Interviewer: What surface does this minibinder cover?

Designer: A largely helical patch, mixing hydrophobic and charged side chains, on an XRE family transcriptional regulator from Selenomonadaceae. The structures are computed rather than measured, so every effect on binding is a prediction.

Interviewer: The target is: MMKKDTEELEHEIEKVKEVEHYLEENRHELRDMSLAVFLQGLLEEKQLKKADVIRRTGMEPTYGYHIFDGHKKHPARSKVLLLALAMGLTAKEAQHLLYYAGCEALYARNSFDSIIWYALEHHLNVIDANLLLERLGEKPLA

The two-helix binder starts as: NQEEQQRLLERDEEDLEFIRRILERFQERYEDAKQSGDPDDEEEIEYLKMQIDYYKEYEAFLEEQIEARRAALQ

A model of the two together, with the target as the first chain:
Amino acid sequence: MMKKDTEELEHEIEKVKEVEHYLEENRHELRDMSLAVFLQGLLEEKQLKKADVIRRTGMEPTYGYHIFDGHKKHPARSKVLLLALAMGLTAKEAQHLLYYAGCEALYARNSFDSIIWYALEHHLNVIDANLLLERLGEKPLA
Amino acid sequence: NQEEQQRLLERDEEDLEFIRRILERFQERYEDAKQSGDPDDEEEIEYLKMQIDYYKEYEAFLEEQIEARRAALQ
Repeated sequence: MMKKDTEELEHEIEKVKEVEHYLEENRHELRDMSLAVFLQGLLEEKQLKKADVIRRTGMEPTYGYHIFDGHKKHPARSKVLLLALAMGLTAKEAQHLLYYAGCEALYARNSFDSIIWYALEHHLNVIDANLLLERLGEKPLA
Repeated sequence: NQEEQQRLLERDEEDLEFIRRILERFQERYEDAKQSGDPDDEEEIEYLKMQIDYYKEYEAFLEEQIEARRAALQ
């Protein structure tokens, strides 16, 4: 084998590895943006204004905007649930949101989660959902 | 394992359908804004271009992931 052929093969292997690494990093980045992509799509589909949704949650506005812009990729479960209520999501939509946030799904046999499930299915806003939580002995969302 | 892969595939397929609906809405808004000819819509047009490009990239990501999951289930 000529030395040139060996170097050419090594170069081609290294380029393939570089492309594979780049593609894997891009897939990780896109996966990490899933929450923001899903949230923005829900705003569009439901014709909601981002500022109004964030205001309804009661969370700090900069924190809320960073969830939507993808800067805060894994917000606390309570914040994800506040968004679900503020956006009027169904339980199914809330489960997708929790999944993309890296949070545990709503579990029907958990008392706190069952109250959230009820609140979503009956279209309670954040204020009324929190009143229900307190009435039933659970900690309100904050 | 095979049951979990099937659930993930179904979720990705639902998400792809959702992403395509949203992309269609952005494309419709983009065409409406371009046809208006109103200079006040230039910022809206640029925003919509960015959203369309972003959602198309995410669409391709989901299509690739779905193909991989289907292959794994064969």

Take R25K+Y47W. R25, in helix 1, rests against target E44, while Y47, in helix 2, grazes target Q40.

Designer: The pair is predicted to be severely damaging. No reliable pose emerges, so contacts cannot explain why.

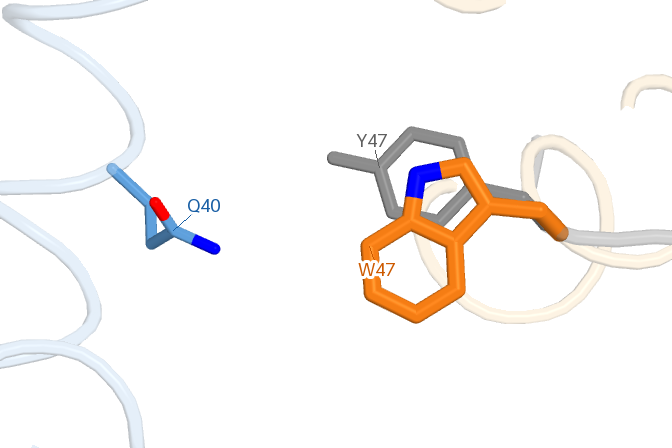
Y47W overlaid on the earlier pose near target Q40, with the old side chain gray, the new one orange and target residues blue. Dashes in these pictures mark polar contacts in a single prediction; the text goes by what most predictions agree on, which may be fewer bonds.

Interviewer: And D15Y+R21F? D15 touches and hydrogen-bonds to target Y100, and R21 forms a salt bridge with target E45.

Designer: Severely damaging too, by prediction, with the binder's placement uncertain. Losing those polar links may matter, but neither mutation can be singled out.

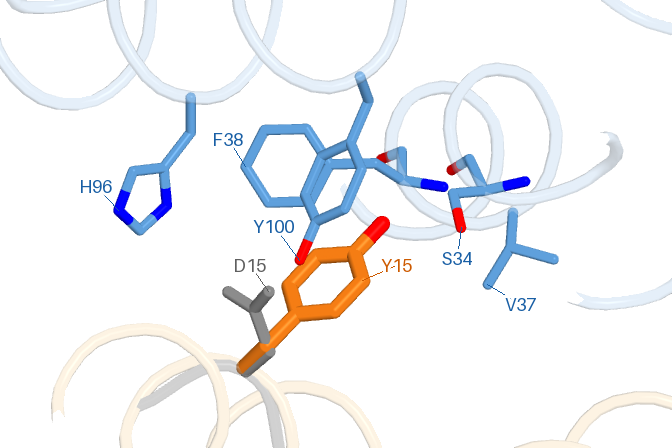
D15Y overlaid on the earlier pose near target S34, V37, F38 and Y100.

Interviewer: What about R25F+Y55Q? R25 meets target E44, while Y55 lies against target V37 and hydrogen-bonds to the target backbone at V37 and G41.

Designer: This mutant is predicted to be highly damaging, leaving the starting design as the incumbent. Glutamine may be a poor substitute for the ring, though without a dependable pose that is conjecture.

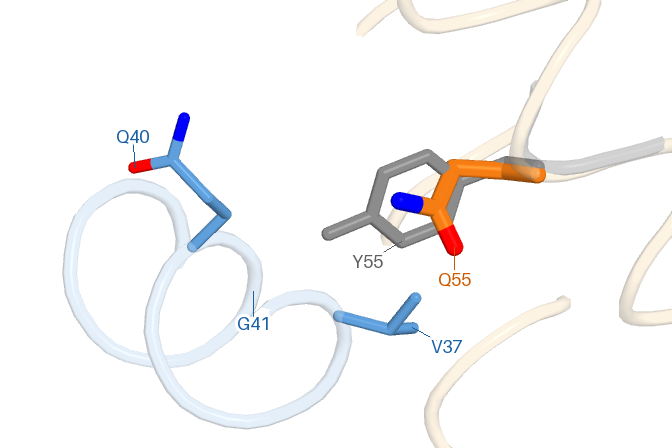
Y55Q overlaid on the earlier pose near target V37, Q40 and G41.

Interviewer: How about N1G+R11F+D15F? N1 has no steady partner, R11 leans on target Y99, and D15 engages target Y100.

Designer: It is predicted to be strongly advantageous and becomes the incumbent. G1 stays free. Along helix 1, F11 lies against target H96 and Y99, and F15 nestles among target S34, V37, F38 and Y100. Binder E14 also gains a hydrogen bond to target H96. The rings probably suit this aromatic, partly hydrophobic patch, though no mutation's share is isolated.

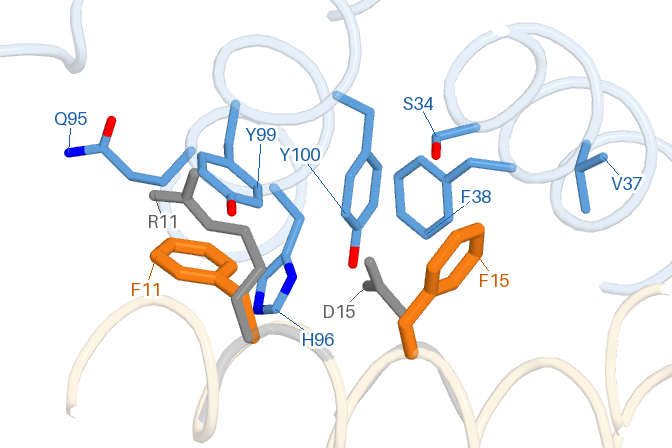
D15F and R11F near target F38, H96, Y99 and Y100, with the old binder overlaid on the new pose.

Interviewer: F18, in helix 1, sits against target F38, G41 and L42. What does F18M do?

Designer: It is predicted to be tolerated, with little change, so the incumbent stays. Methionine keeps those partners and reaches target E45, suggesting that a flexible hydrophobic chain can replace the ring.

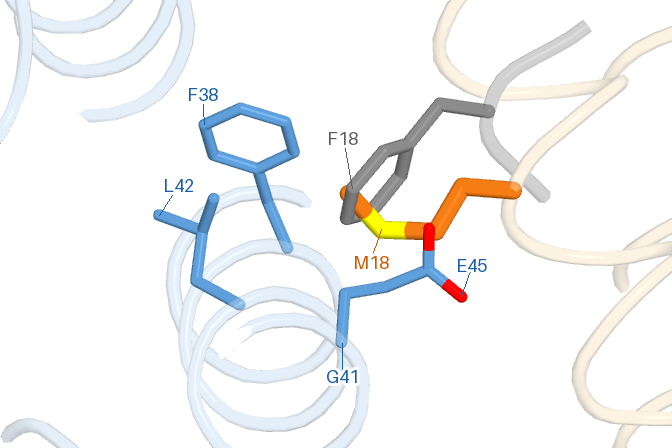
F18M beside target F38, G41, L42 and E45.

Interviewer: And F18N+A60T, changing that same ring and a helix 2 alanine with no steady contact?

Designer: The prediction is severely damaging, and no trustworthy pose remains. Short, polar asparagine probably suits that hydrophobic patch poorly, although A60T may contribute.

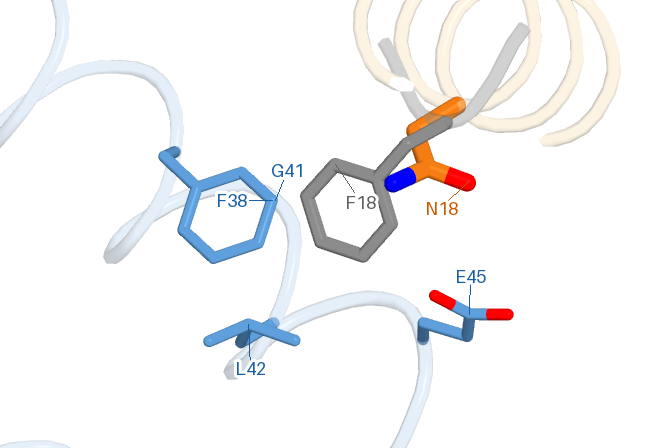
F18N beside target F38, G41, L42 and E45.

Interviewer: I22, a helical turn along, touches target G41, E44 and E45. What about I22R?

Designer: It is predicted to be very damaging. Arginine keeps target G41 and forms a salt bridge with target E44, but binder F18 loses target L42, and binder R25 loses its hydrogen bond to the target backbone. The charge pair apparently cannot repay the disturbed packing.

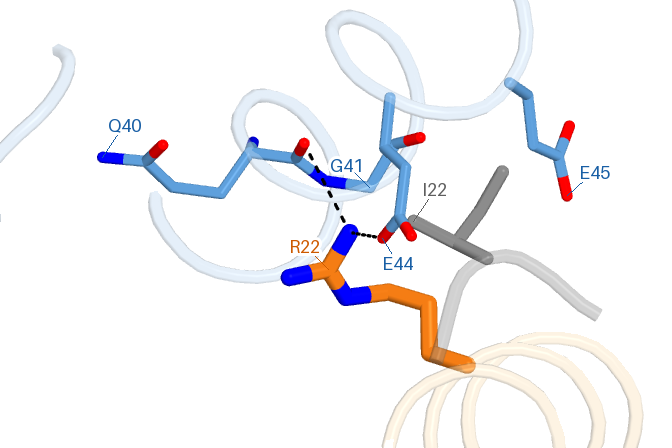
I22R beside target G41, E44 and E45.

Interviewer: What of Y55E, at the tyrosine bonded to the backbone of target V37 and G41?

Designer: That is predicted to be damaging. Glutamate only brushes target V37, and binder R25 loses its salt bridge to target E44. The site probably favors a ring's reach and bulk.

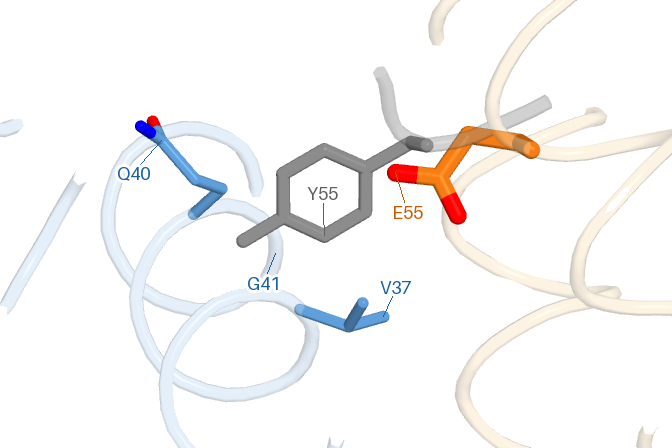
Y55E beside target V37, Q40 and G41.

Interviewer: Consider Y58E+E64Q in helix 2. Y58 contacts target L30 and V37, hydrogen-bonding to target S34 and the L30 backbone. E64 has no steady partner.

Designer: Together they are predicted to be severely damaging. The binder shifts, E58 retains only target V37, and Q64 stays unengaged. Losing the ring that spans these residues is the likelier cause.

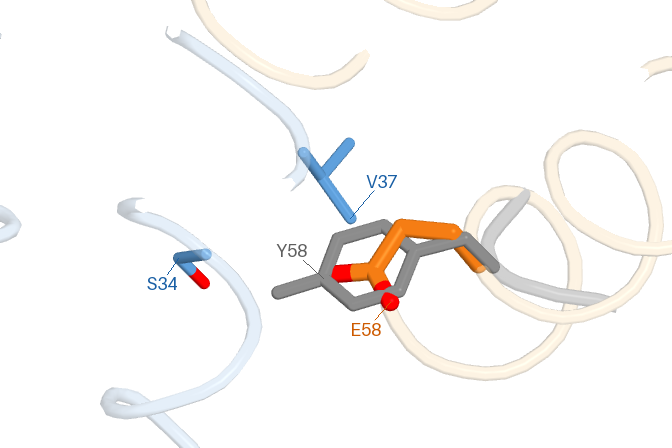
Y58E near target S34 and V37, with the old binder overlaid on the new pose.

Interviewer: And I19S+A60Y? I19 skims target V37 from helix 1, and A60 makes no lasting contact.

Designer: This is predicted to be highly damaging. S19 loses touch, while Y60 just reaches target R27. Such small contact changes hardly explain it, but isoleucine may support the binder's own core.

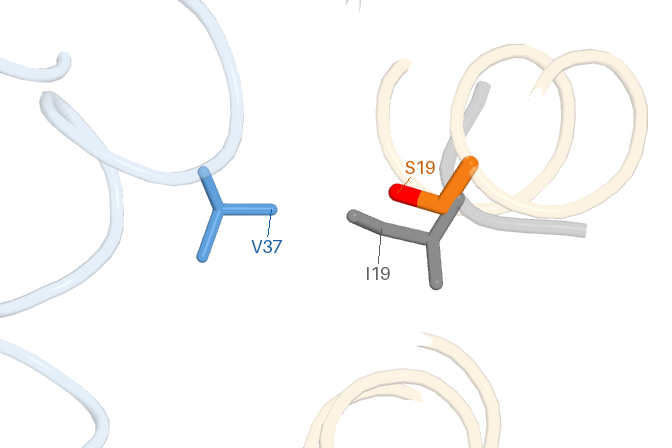
I19S near target V37.

Interviewer: How does L8V+F18V+E57S fare? L8 touches target Y99, F18 covers target F38, G41 and L42, and E57 lies near the like-charged target E24.

Designer: It is predicted to be very damaging. The pose moves, with V8 still on target Y99 and S57 free. V18 meets target G41 and E45 but misses F38 and L42. Valine may be too short, though the other mutations cloud that reading.

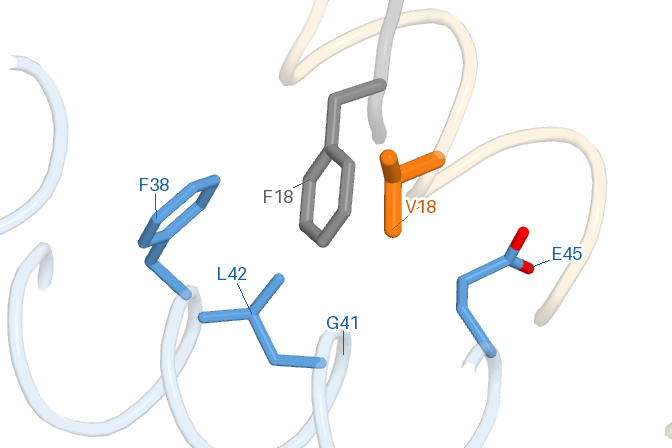
F18V beside target F38, G41, L42 and E45.

Interviewer: Y54, in helix 2, rests on target L23 and V37. What about Y54F?

Designer: Removing the hydroxyl is predicted to be advantageous, making this the incumbent. The ring keeps both partners, although binder Y55 loses its hydrogen bond to the backbone of target G41. Plausibly, these hydrophobic neighbors prefer a ring with no polar group to bury.

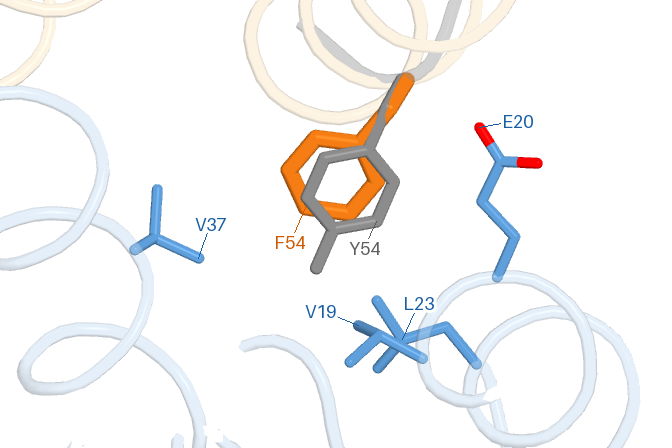
Y54F near target V19, E20, L23 and V37, with the old binder overlaid on the new pose.

Interviewer: And F11Q+R25K? F11 lies on target H96 and Y99. R25 touches target E45 and holds target E44 through a salt bridge and a backbone hydrogen bond.

Designer: The combination is predicted to be damaging. Q11 hydrogen-bonds to target H96 and still meets Y99, while K25 keeps only target E45. Reduced aromatic packing, the lost E44 links, or both could be responsible.

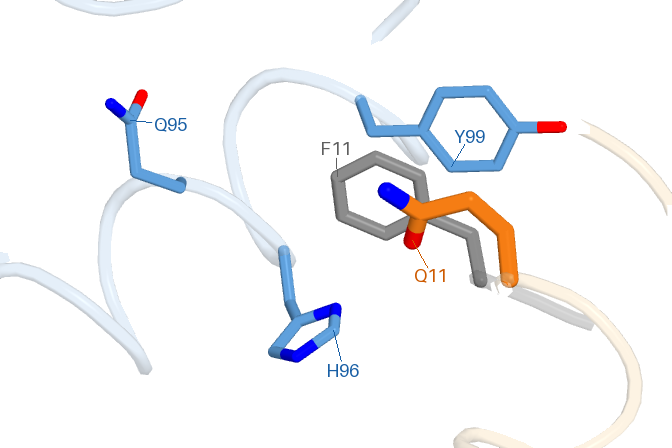
F11Q beside target Q95, H96 and Y99.

Interviewer: What about L8G+F61A? L8 contacts target Y99, and F61, in helix 2, covers target L30 and R31.

Designer: This mutant is predicted to be advantageous and takes over as the incumbent. G8 scarcely reaches target Y99, A61 keeps target L30, and binder Q65 loses its hydrogen bond to target R31. Those losses don't explain the gain, though less bulk might let the helices settle better.

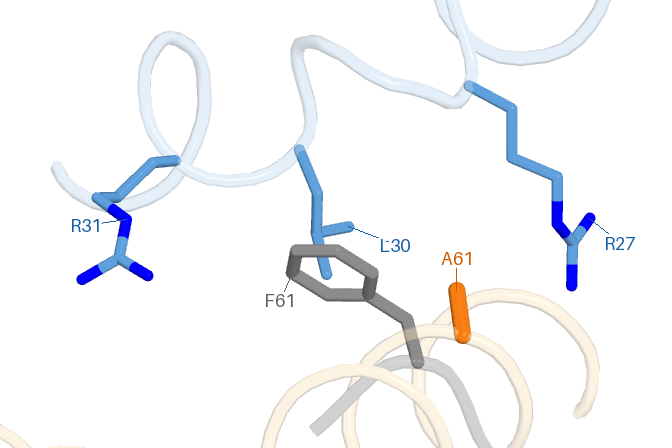
F61A beside target R27, L30 and R31.

Interviewer: Binder E31, in helix 1, has no steady target contact. What does E31N do?

Designer: It is predicted to be tolerated, leaving the incumbent in place. N31 also stays clear of the target, which may be why. A salt bridge appears between binder E64 and target R27 without evident benefit.

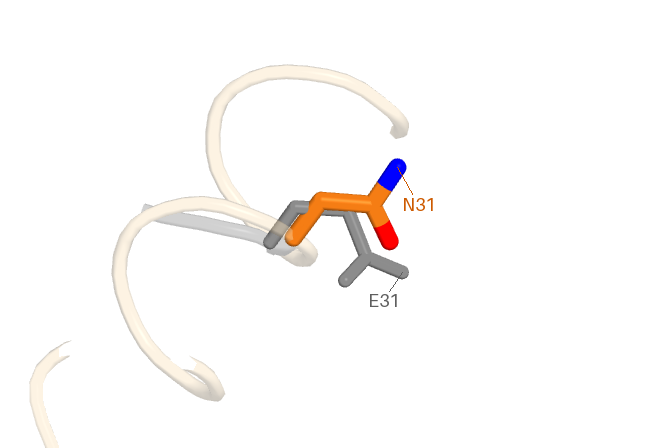
E31N, with no target residue close enough to draw.

Interviewer: And L62F+Q65G in helix 2? L62 grazes target L30, and Q65 rests against it.

Designer: The predicted effect is damaging. F62 presses on target L30, but binder positions 61 and 65 both let go of it. The ring may displace its neighbors, or glycine may loosen the helix.

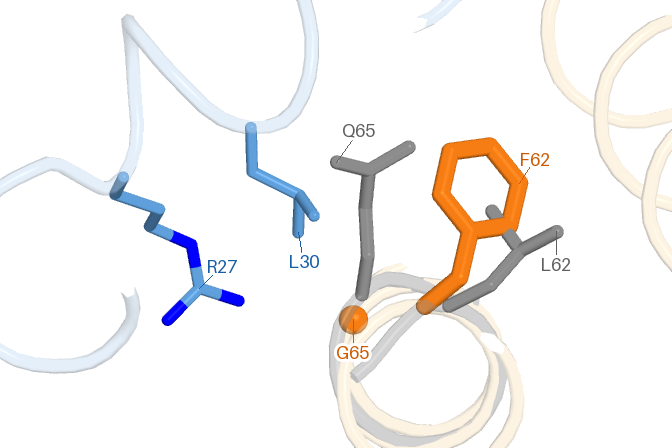
L62F and Q65G near target R27 and L30, with the old binder overlaid on the new pose.

Interviewer: Which design comes out best overall?

Designer: The one carrying N1G+L8G+R11F+D15F+Y54F+F61A. Together these are predicted to be strongly advantageous over the start, with a confidently modeled interface.

Its sequence is: GQEEQQRGLEFDEEFLEFIRRILERFQERYEDAKQSGDPDDEEEIEYLKMQIDFYKEYEAALEEQIEARRAALQ

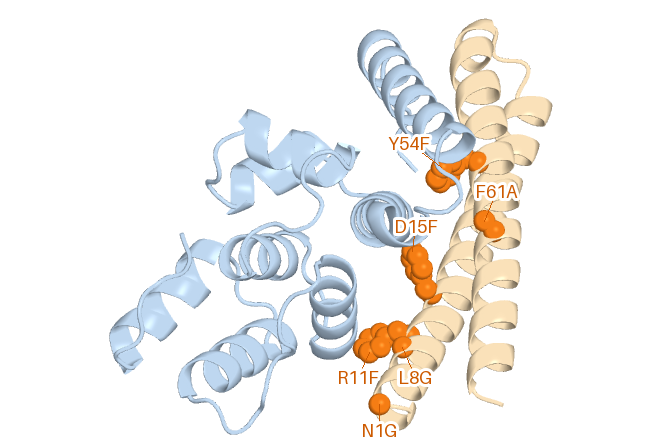
The whole final complex, with the target pale blue, the binder pale orange and side chains that differ from the start as orange spheres.

Interviewer: So what does this target want from a binder?

Designer: On helix 1, the predictions favor phenylalanines at 11 and 15, supported as a pair, against target H96, Y99, Y100 and F38. They favor a sizable hydrophobic residue at 18, phenylalanine or methionine, and isoleucine over arginine at 22. Beside these, binder R21, R25 and R29 pair with target E44 and E45, though their separate worth is untested.

On helix 2, they favor phenylalanine at 54 and tyrosines at 55 and 58, around target L23, L30 and V37. Small residues at binder positions 8 and 61 do well together. They argue against introducing charge at 22, 55 or 58 and, less certainly because other mutations come along, against short or polar residues at 18 and 19.